Antibody substitutions against hemerythrin-like protein PA1673

The target was hemerythrin-like protein PA1673, from Rhodospirillales.

Target sequence: MTVIEWSNELKLGVPAMDAEHRHLLKLTNDFLTAARENAAFARLTLILGELIARTRIHFQAEETLLDRAGYPGLAGHRAEHGRLLVEAQRLYERFQTLDAAPEHDDLASRTLTLEAAKFLQRWLVDHILADDRPYRPYVSHLT

Starting antibody Fv, numbered sequentially along each chain: VH: QVQLVQSGAEVKKPGASVKVSCKAFGYTFTDHFIHWVRQAPGQGLEWVGWIFPDLGVPNYAQKFQGRVTMTRDTSISTAYMELSRLRSDDTAVYYCAREEFLYDSLDIWGQGTMVTVSS VL: DIQMTQSPSSVSASVGDRVTIACRASESIRFLLNWYQQRPGKAPQLLIYAAYRLQSGVPSRFSGSGSGTDFTLTINSLQPEDFATYYCQQNTFMSSTFGGGTKLEIK

Predicted starting complex, target first:
Amino acid sequence: MTVIEWSNELKLGVPAMDAEHRHLLKLTNDFLTAARENAAFARLTLILGELIARTRIHFQAEETLLDRAGYPGLAGHRAEHGRLLVEAQRLYERFQTLDAAPEHDDLASRTLTLEAAKFLQRWLVDHILADDRPYRPYVSHLT
Amino acid sequence: QVQLVQSGAEVKKPGASVKVSCKAFGYTFTDHFIHWVRQAPGQGLEWVGWIFPDLGVPNYAQKFQGRVTMTRDTSISTAYMELSRLRSDDTAVYYCAREEFLYDSLDIWGQGTMVTVSS
Amino acid sequence: DIQMTQSPSSVSASVGDRVTIACRASESIRFLLNWYQQRPGKAPQLLIYAAYRLQSGVPSRFSGSGSGTDFTLTINSLQPEDFATYYCQQNTFMSSTFGGGTKLEIK
Repeated sequence: MTVIEWSNELKLGVPAMDAEHRHLLKLTNDFLTAARENAAFARLTLILGELIARTRIHFQAEETLLDRAGYPGLAGHRAEHGRLLVEAQRLYERFQTLDAAPEHDDLASRTLTLEAAKFLQRWLVDHILADDRPYRPYVSHLT
Repeated sequence: QVQLVQSGAEVKKPGASVKVSCKAFGYTFTDHFIHWVRQAPGQGLEWVGWIFPDLGVPNYAQKFQGRVTMTRDTSISTAYMELSRLRSDDTAVYYCAREEFLYDSLDIWGQGTMVTVSS
Repeated sequence: DIQMTQSPSSVSASVGDRVTIACRASESIRFLLNWYQQRPGKAPQLLIYAAYRLQSGVPSRFSGSGSGTDFTLTINSLQPEDFATYYCQQNTFMSSTFGGGTKLEIK
């Protein structure tokens, strides 16, 4: 599982949001690295939970910024944030269920880990490129 | 040089099985999905499935479920696709392709293996 | 499963022409669309990934656009070597689907 490198394509030019995106990318890469190294499933579950918790905080901060900026696409952006969090939360609940099972198949846990790695690889990057970059003109003067 | 090299052409009778190999060079074999894609003569590309070599976990297109088996040997960086109960409409070129993990694109393809099923 | 509908099935064009090929997904795939070129007798080659990004070594006369369900591959100033069949592809953890292909014939 290959880590995601930060690139200028991901940069919005809004320092606070860029810093938060870098932090989320680091947590994503912590999961991908731990998965590649066959870390204990409980550790993978912990990293995923932390990523989701930090993402909720980031989305709330981003929506507050967009509201203050008068971004006309804010309602759609909030809806997309909601959808992304529901998808990630459902995945996390599957991790928690499997981690709590008295016996679980090693193949089942590693297959779920692979599914999560694939999901997480695109989850943040697609959001930044599709949903965050369009708001740049409305917030560039606030920084 | 990143490349995938496939086994040679096969001629089979209906009802037989075929096993095609795909050897990887120049990259870490266990880090990338390997897809299998076939193309019947004069037809388009048809996805057969993928395998993730590190785990040996496969995923098959529904059309092939129950007839295809994808495996690998990580010690020789080689993926395999076995298709059983062959029919004449399984005649195709079978490609393996590496998936670039970040964008899910098939960035490296093998040269293809012609499988001919005839009575 | 996500169906990919590609159009036209074939097109004839002259060197120097602008050609546009369409691909439609049955549900939103955001930017998860790839384009491949296949020359006669050869394996497919990746041309465009993430809907609009050119693979290394691909000439700038190729471009991709679209998101969600509707995608376009454009070839500006068609060259003789562009005679090929073009495929779009969506790819998820659960499945992958190719479009039916567009055969580009040079007049």

All structures and binding outcomes described here were computed, and none was measured.

Adding heavy-chain D104G to the starting design was predicted to make binding far weaker. The aspartate, in CDR-H3, had formed a salt bridge with target K118, and the glycine variant could not be placed reliably on the target. Glycine removed the charge and may also have made the loop too flexible.

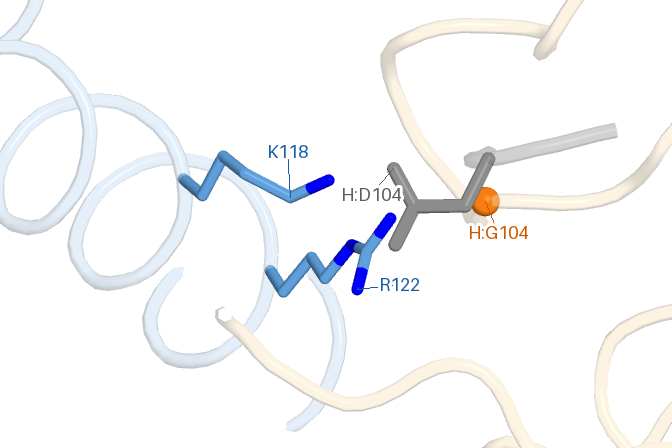
Heavy-chain D104G near target K118 and R122, with the old side chain gray, the new one orange and target residues blue. Throughout, dashed lines are the polar contacts of just the one model drawn; the text goes by what most predictions agree on, which may be fewer bonds.

Built into the starting design, heavy-chain W50M greatly loosened predicted binding. This CDR-H2 tryptophan had no consistent contact with the target, so contacts did not explain why the variant lacked a dependable pose. The large ring may have supported the neighbouring loops.

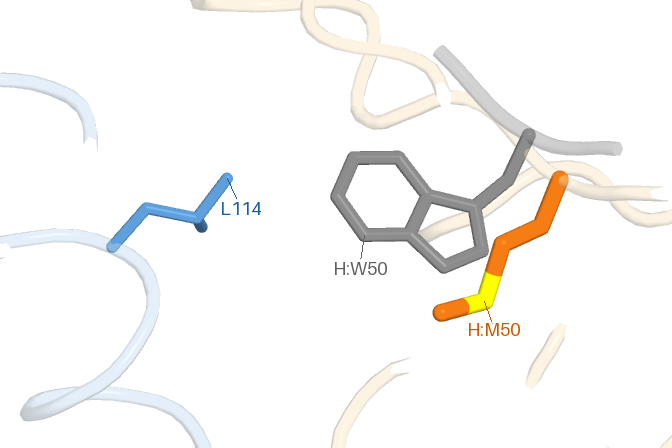
Heavy-chain W50M near target L114.

Heavy-chain F101Q registered a large drop in computed affinity. The CDR-H3 phenylalanine had rested against target M1, K118 and Q121, whereas glutamine left the binding mode uncertain. A polar amide was probably a poor substitute for a ring lying against the nonpolar parts of those side chains.

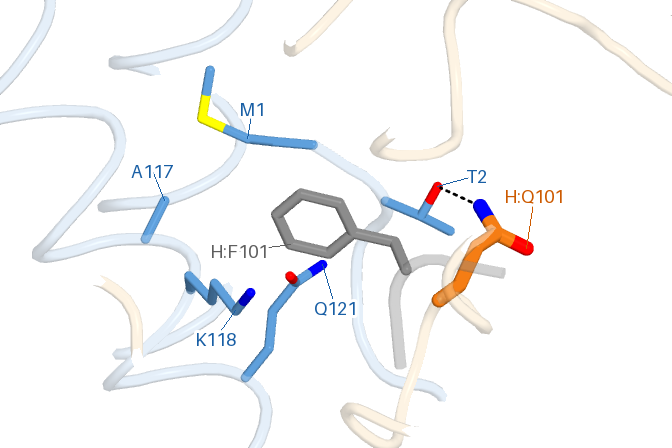
Heavy-chain F101Q with target M1, T2, A117, K118 and Q121.

Once heavy-chain F33I was made, the antibody was expected to grip more loosely than the starting design. In CDR-H1, phenylalanine had touched target L114 and K118, but isoleucine reached only K118, suggesting that the ring's breadth mattered. New contacts from heavy-chain L55 and V57 around target R110 and T111 did not compensate.

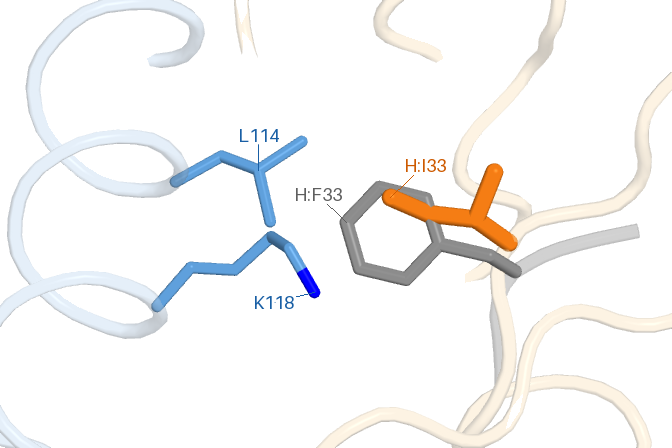
Heavy-chain F33I with target L114 and K118.

With light-chain R53H, predicted affinity fell steeply. The CDR-L2 arginine had made a salt bridge with target E9, and no reliable complex emerged for the variant. Histidine, shorter and mostly neutral, was unlikely to maintain that pairing.

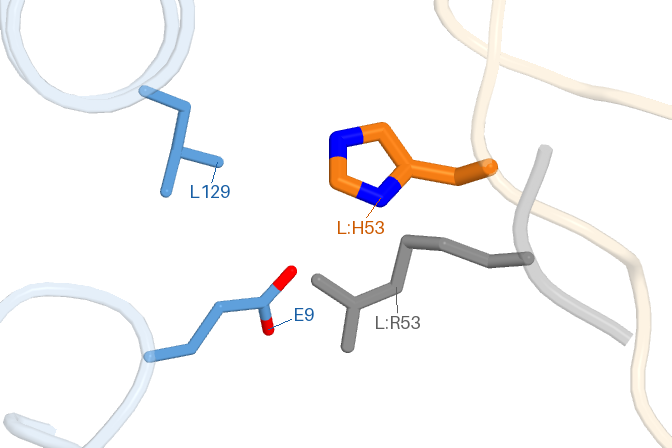
Light-chain R53H near target E9 and L129.

Light-chain F93L was a probable impairment, and a large one. The CDR-L3 ring had lain against target L114, E115 and K118, while the leucine variant had no well-defined placement. Hydrophobicity alone seemed insufficient without the broad, flat ring.

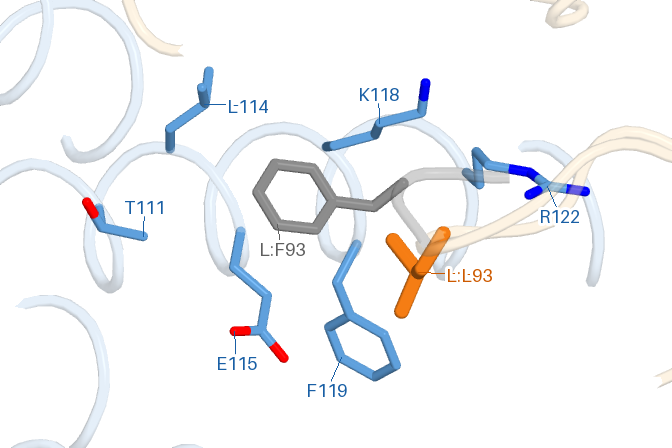
Light-chain F93L with target T111, L114, E115, K118, F119 and R122.

Adding light-chain R53T was predicted to make binding much weaker. Threonine had neither the reach nor the charge to pair with target E9, and the pose was again uncertain. Both replacements thus pointed to a need for a long, positive side chain, and the starting design remained the best design so far.

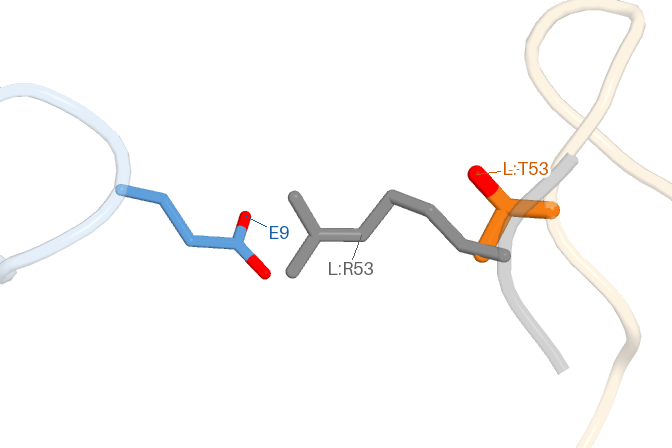
Light-chain R53T near target E9.

Engineered into that design, light-chain M94Y tightened modelled binding. The CDR-L3 methionine had made no lasting contact, whereas tyrosine packed against target E115 and hydrogen-bonded to it. A rigid ring tipped with a hydroxyl plausibly suited both the carbon stem and the carboxylate of glutamate. The substitution was carried forward.

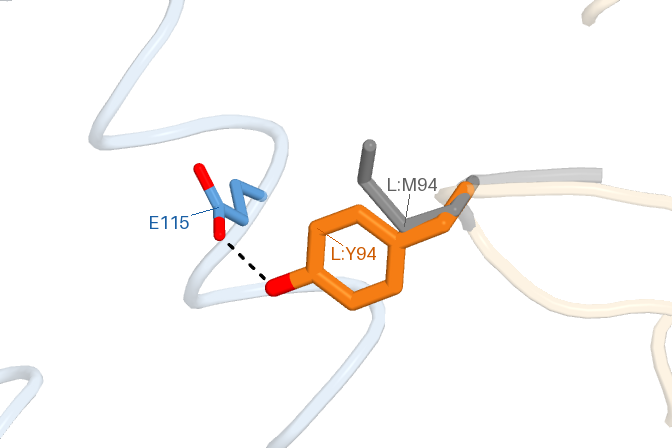
Light-chain M94Y beside target E115.

Light-chain L32W registered a rise in computed affinity over the best design so far. In CDR-L1, leucine had touched only target R122. Tryptophan kept that contact, extended over target V125 and D126, and hydrogen-bonded to D126, as its ring NH allows. The pose also shifted, with heavy-chain W50 and F52 gaining packing against target L114 and M1, and heavy-chain L55 a backbone hydrogen bond to target R110. The benefit may therefore have been spread across the interface. This substitution was kept too.

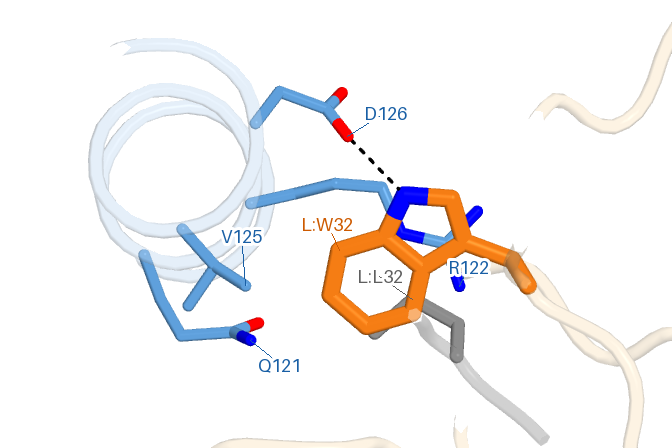
Light-chain L32W with target Q121, R122, V125 and D126.

Once heavy-chain Y103M was made, the antibody was expected to grip about as tightly as the best design so far. The CDR-H3 tyrosine had by now come to rest on target V125, while methionine only grazed target Q121. The heavy-chain contacts gained in the previous variant were lost, but others appeared, including a salt bridge from heavy-chain D54 to target R110. These changes may have cancelled out, and tyrosine stayed.

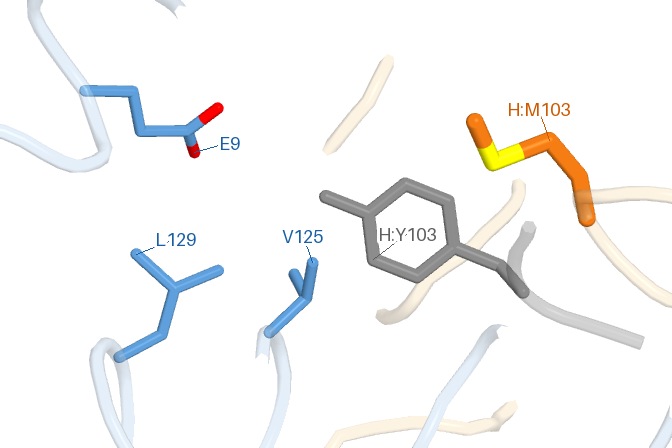
Heavy-chain Y103M near target E9, V125 and L129.

With heavy-chain L102M, predicted affinity stayed about where it was. Methionine preserved this CDR-H3 position's backbone hydrogen bond to target Q121 and its packing against V125, and also reached target I4. Either hydrophobic side chain appeared adequate, and leucine was retained.

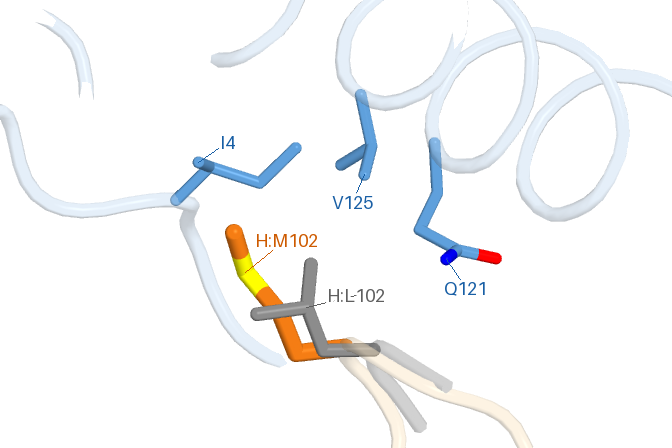
Heavy-chain L102M with target I4, Q121 and V125.

Light-chain R30Q was a probable impairment. The CDR-L1 arginine had formed salt bridges with target E80, D126 and D131, and glutamine kept only the packing against D126. Attraction to this acidic cluster apparently outweighed any repulsion from nearby target R83.

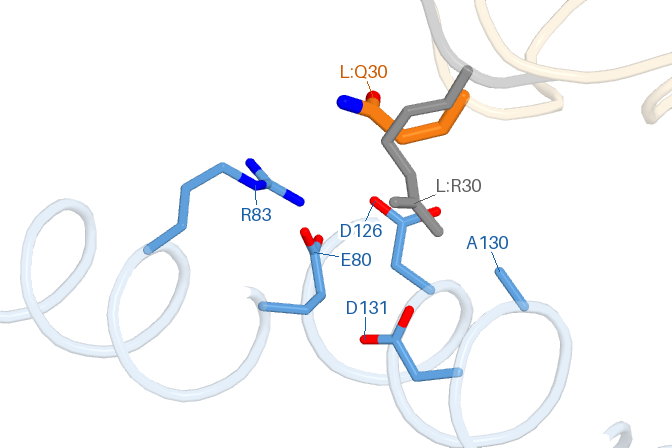
Light-chain R30Q with target E80, R83, D126, A130 and D131.

Adding heavy-chain D54N was predicted to make binding tighter. The CDR-H2 aspartate had merely brushed target R36, but asparagine hydrogen-bonded to that residue's backbone. An amide can donate a hydrogen bond to a backbone carbonyl and a carboxylate cannot, which may explain why the neutral residue did better even beside an arginine. Heavy-chain D31 and F101 also gained contacts with target M1. The substitution joined the two in the light chain.

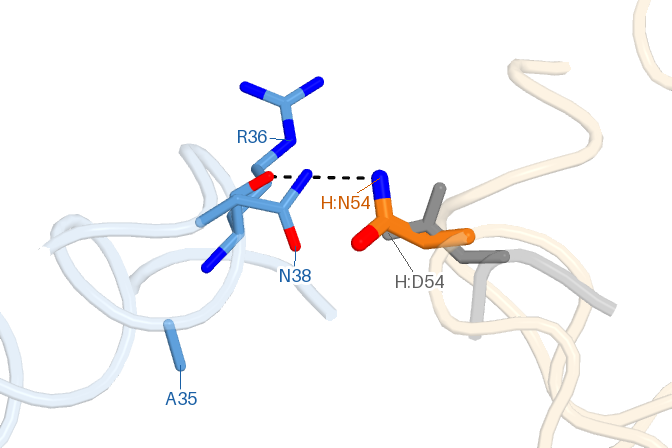
Heavy-chain D54N near target A35, R36 and N38.

Built into the best design so far, heavy-chain F52V loosened modelled binding severely. The CDR-H2 phenylalanine had spanned target M1 and L114, while valine touched only L114. Heavy-chain D31 also lost its hydrogen bonds to target M1, and heavy-chain V57 its contact with target T111. The ring probably helped seat the target's N-terminus.

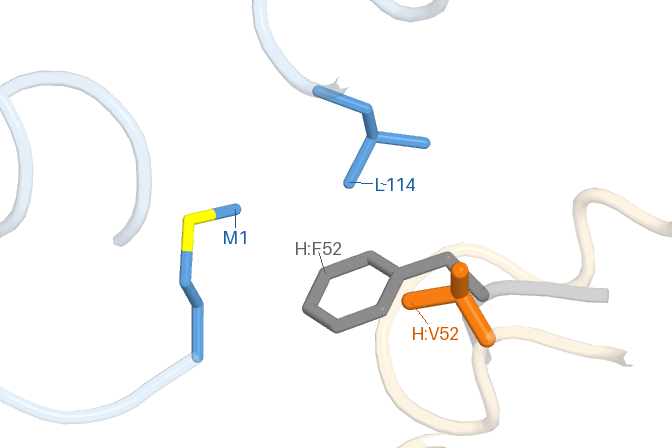
Heavy-chain F52V with target M1 and L114.

Light-chain F93Y registered a drop in computed affinity. Tyrosine covered target L114, E115 and K118 just as phenylalanine had, so the local contacts did not explain the result. Elsewhere, heavy-chain V57 lost its contact with target R110, and heavy-chain D104 gained a hydrogen bond to target Q121. Taken with the leucine variant, this suggested a preference for an aromatic ring without a polar tip.

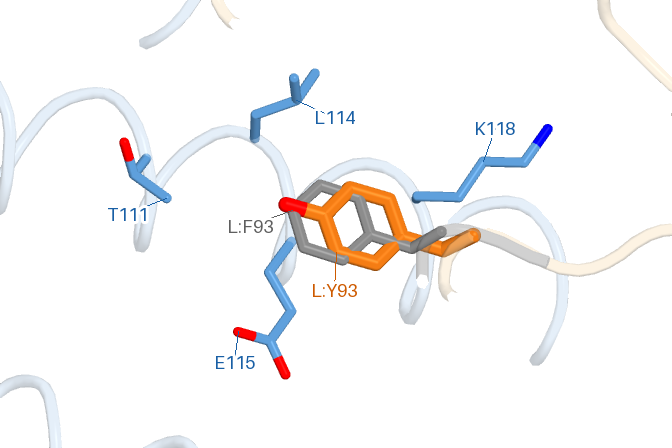
Light-chain F93Y with target T111, L114, E115 and K118.

Once heavy-chain V57Y was made, the antibody was expected to grip far more loosely than the best design so far. The CDR-H2 valine had nestled against target R110, T111 and L114, of which tyrosine kept only T111. Heavy-chain W50 also lost its contact with target L114, and heavy-chain L55 its backbone hydrogen bond to target R110. The bulkier residue may have pushed the loop off this helix.

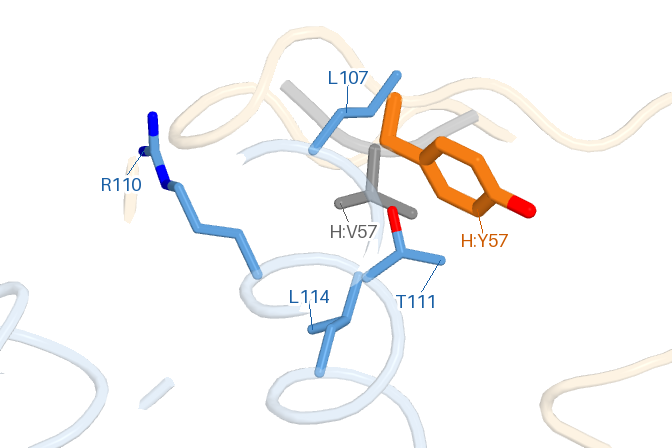
Heavy-chain V57Y with target L107, R110, T111 and L114.

With light-chain F31R, predicted affinity was essentially unchanged. The CDR-L1 phenylalanine had packed against target V125, D126 and A130, while arginine only skimmed D126 and A130. Attraction to the acidic surroundings may have offset the lost packing, although no salt bridge appeared. The substitution was not kept.

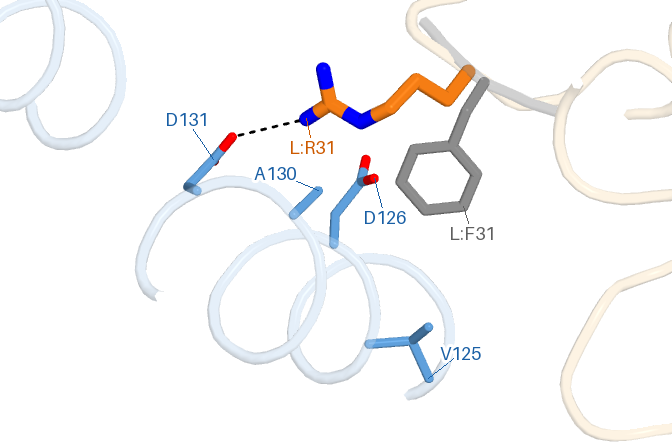
Light-chain F31R near target V125, D126, A130 and D131.

The best design overall carried light-chain M94Y + light-chain L32W + heavy-chain D54N. It was predicted to bind far better than the starting design, with a confidently modelled interface.

Final sequence: VH: QVQLVQSGAEVKKPGASVKVSCKAFGYTFTDHFIHWVRQAPGQGLEWVGWIFPNLGVPNYAQKFQGRVTMTRDTSISTAYMELSRLRSDDTAVYYCAREEFLYDSLDIWGQGTMVTVSS VL: DIQMTQSPSSVSASVGDRVTIACRASESIRFWLNWYQQRPGKAPQLLIYAAYRLQSGVPSRFSGSGSGTDFTLTINSLQPEDFATYYCQQNTFYSSTFGGGTKLEIK

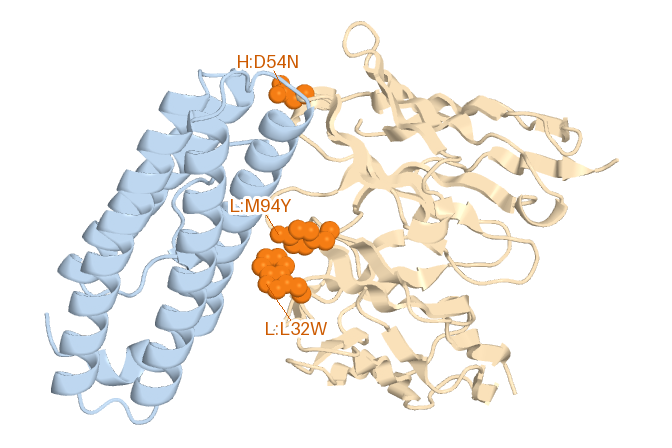
The final complex, with the target pale blue, the antibody pale orange and the side chains that differ from the start as orange spheres.

The predictions favored a binder that laid aromatic rings over the target's helical surface from L114 to D126 and over the adjacent M1. Phenylalanine was preferred at heavy-chain 33, 52 and 101 and at light-chain 93. Rings that could also hydrogen-bond did better at light-chain 94 and 32, with tyrosine facing target E115 and tryptophan facing target D126. Heavy-chain 54 favored a neutral donor toward the backbone of target R36, heavy-chain 57 a compact valine, and heavy-chain 50 its tryptophan.

They also favored complementary charges: heavy-chain D104 against target K118 and R122, light-chain R53 against target E9, and light-chain R30 against target E80, D126 and D131. Heavy-chain 102 and 103 and light-chain 31 each tolerated the one replacement tried. The changes to avoid were neutralizing those charge pairs, replacing the central rings with smaller or nonaromatic side chains, adding a hydroxyl at light-chain 93, and adding bulk at heavy-chain 57.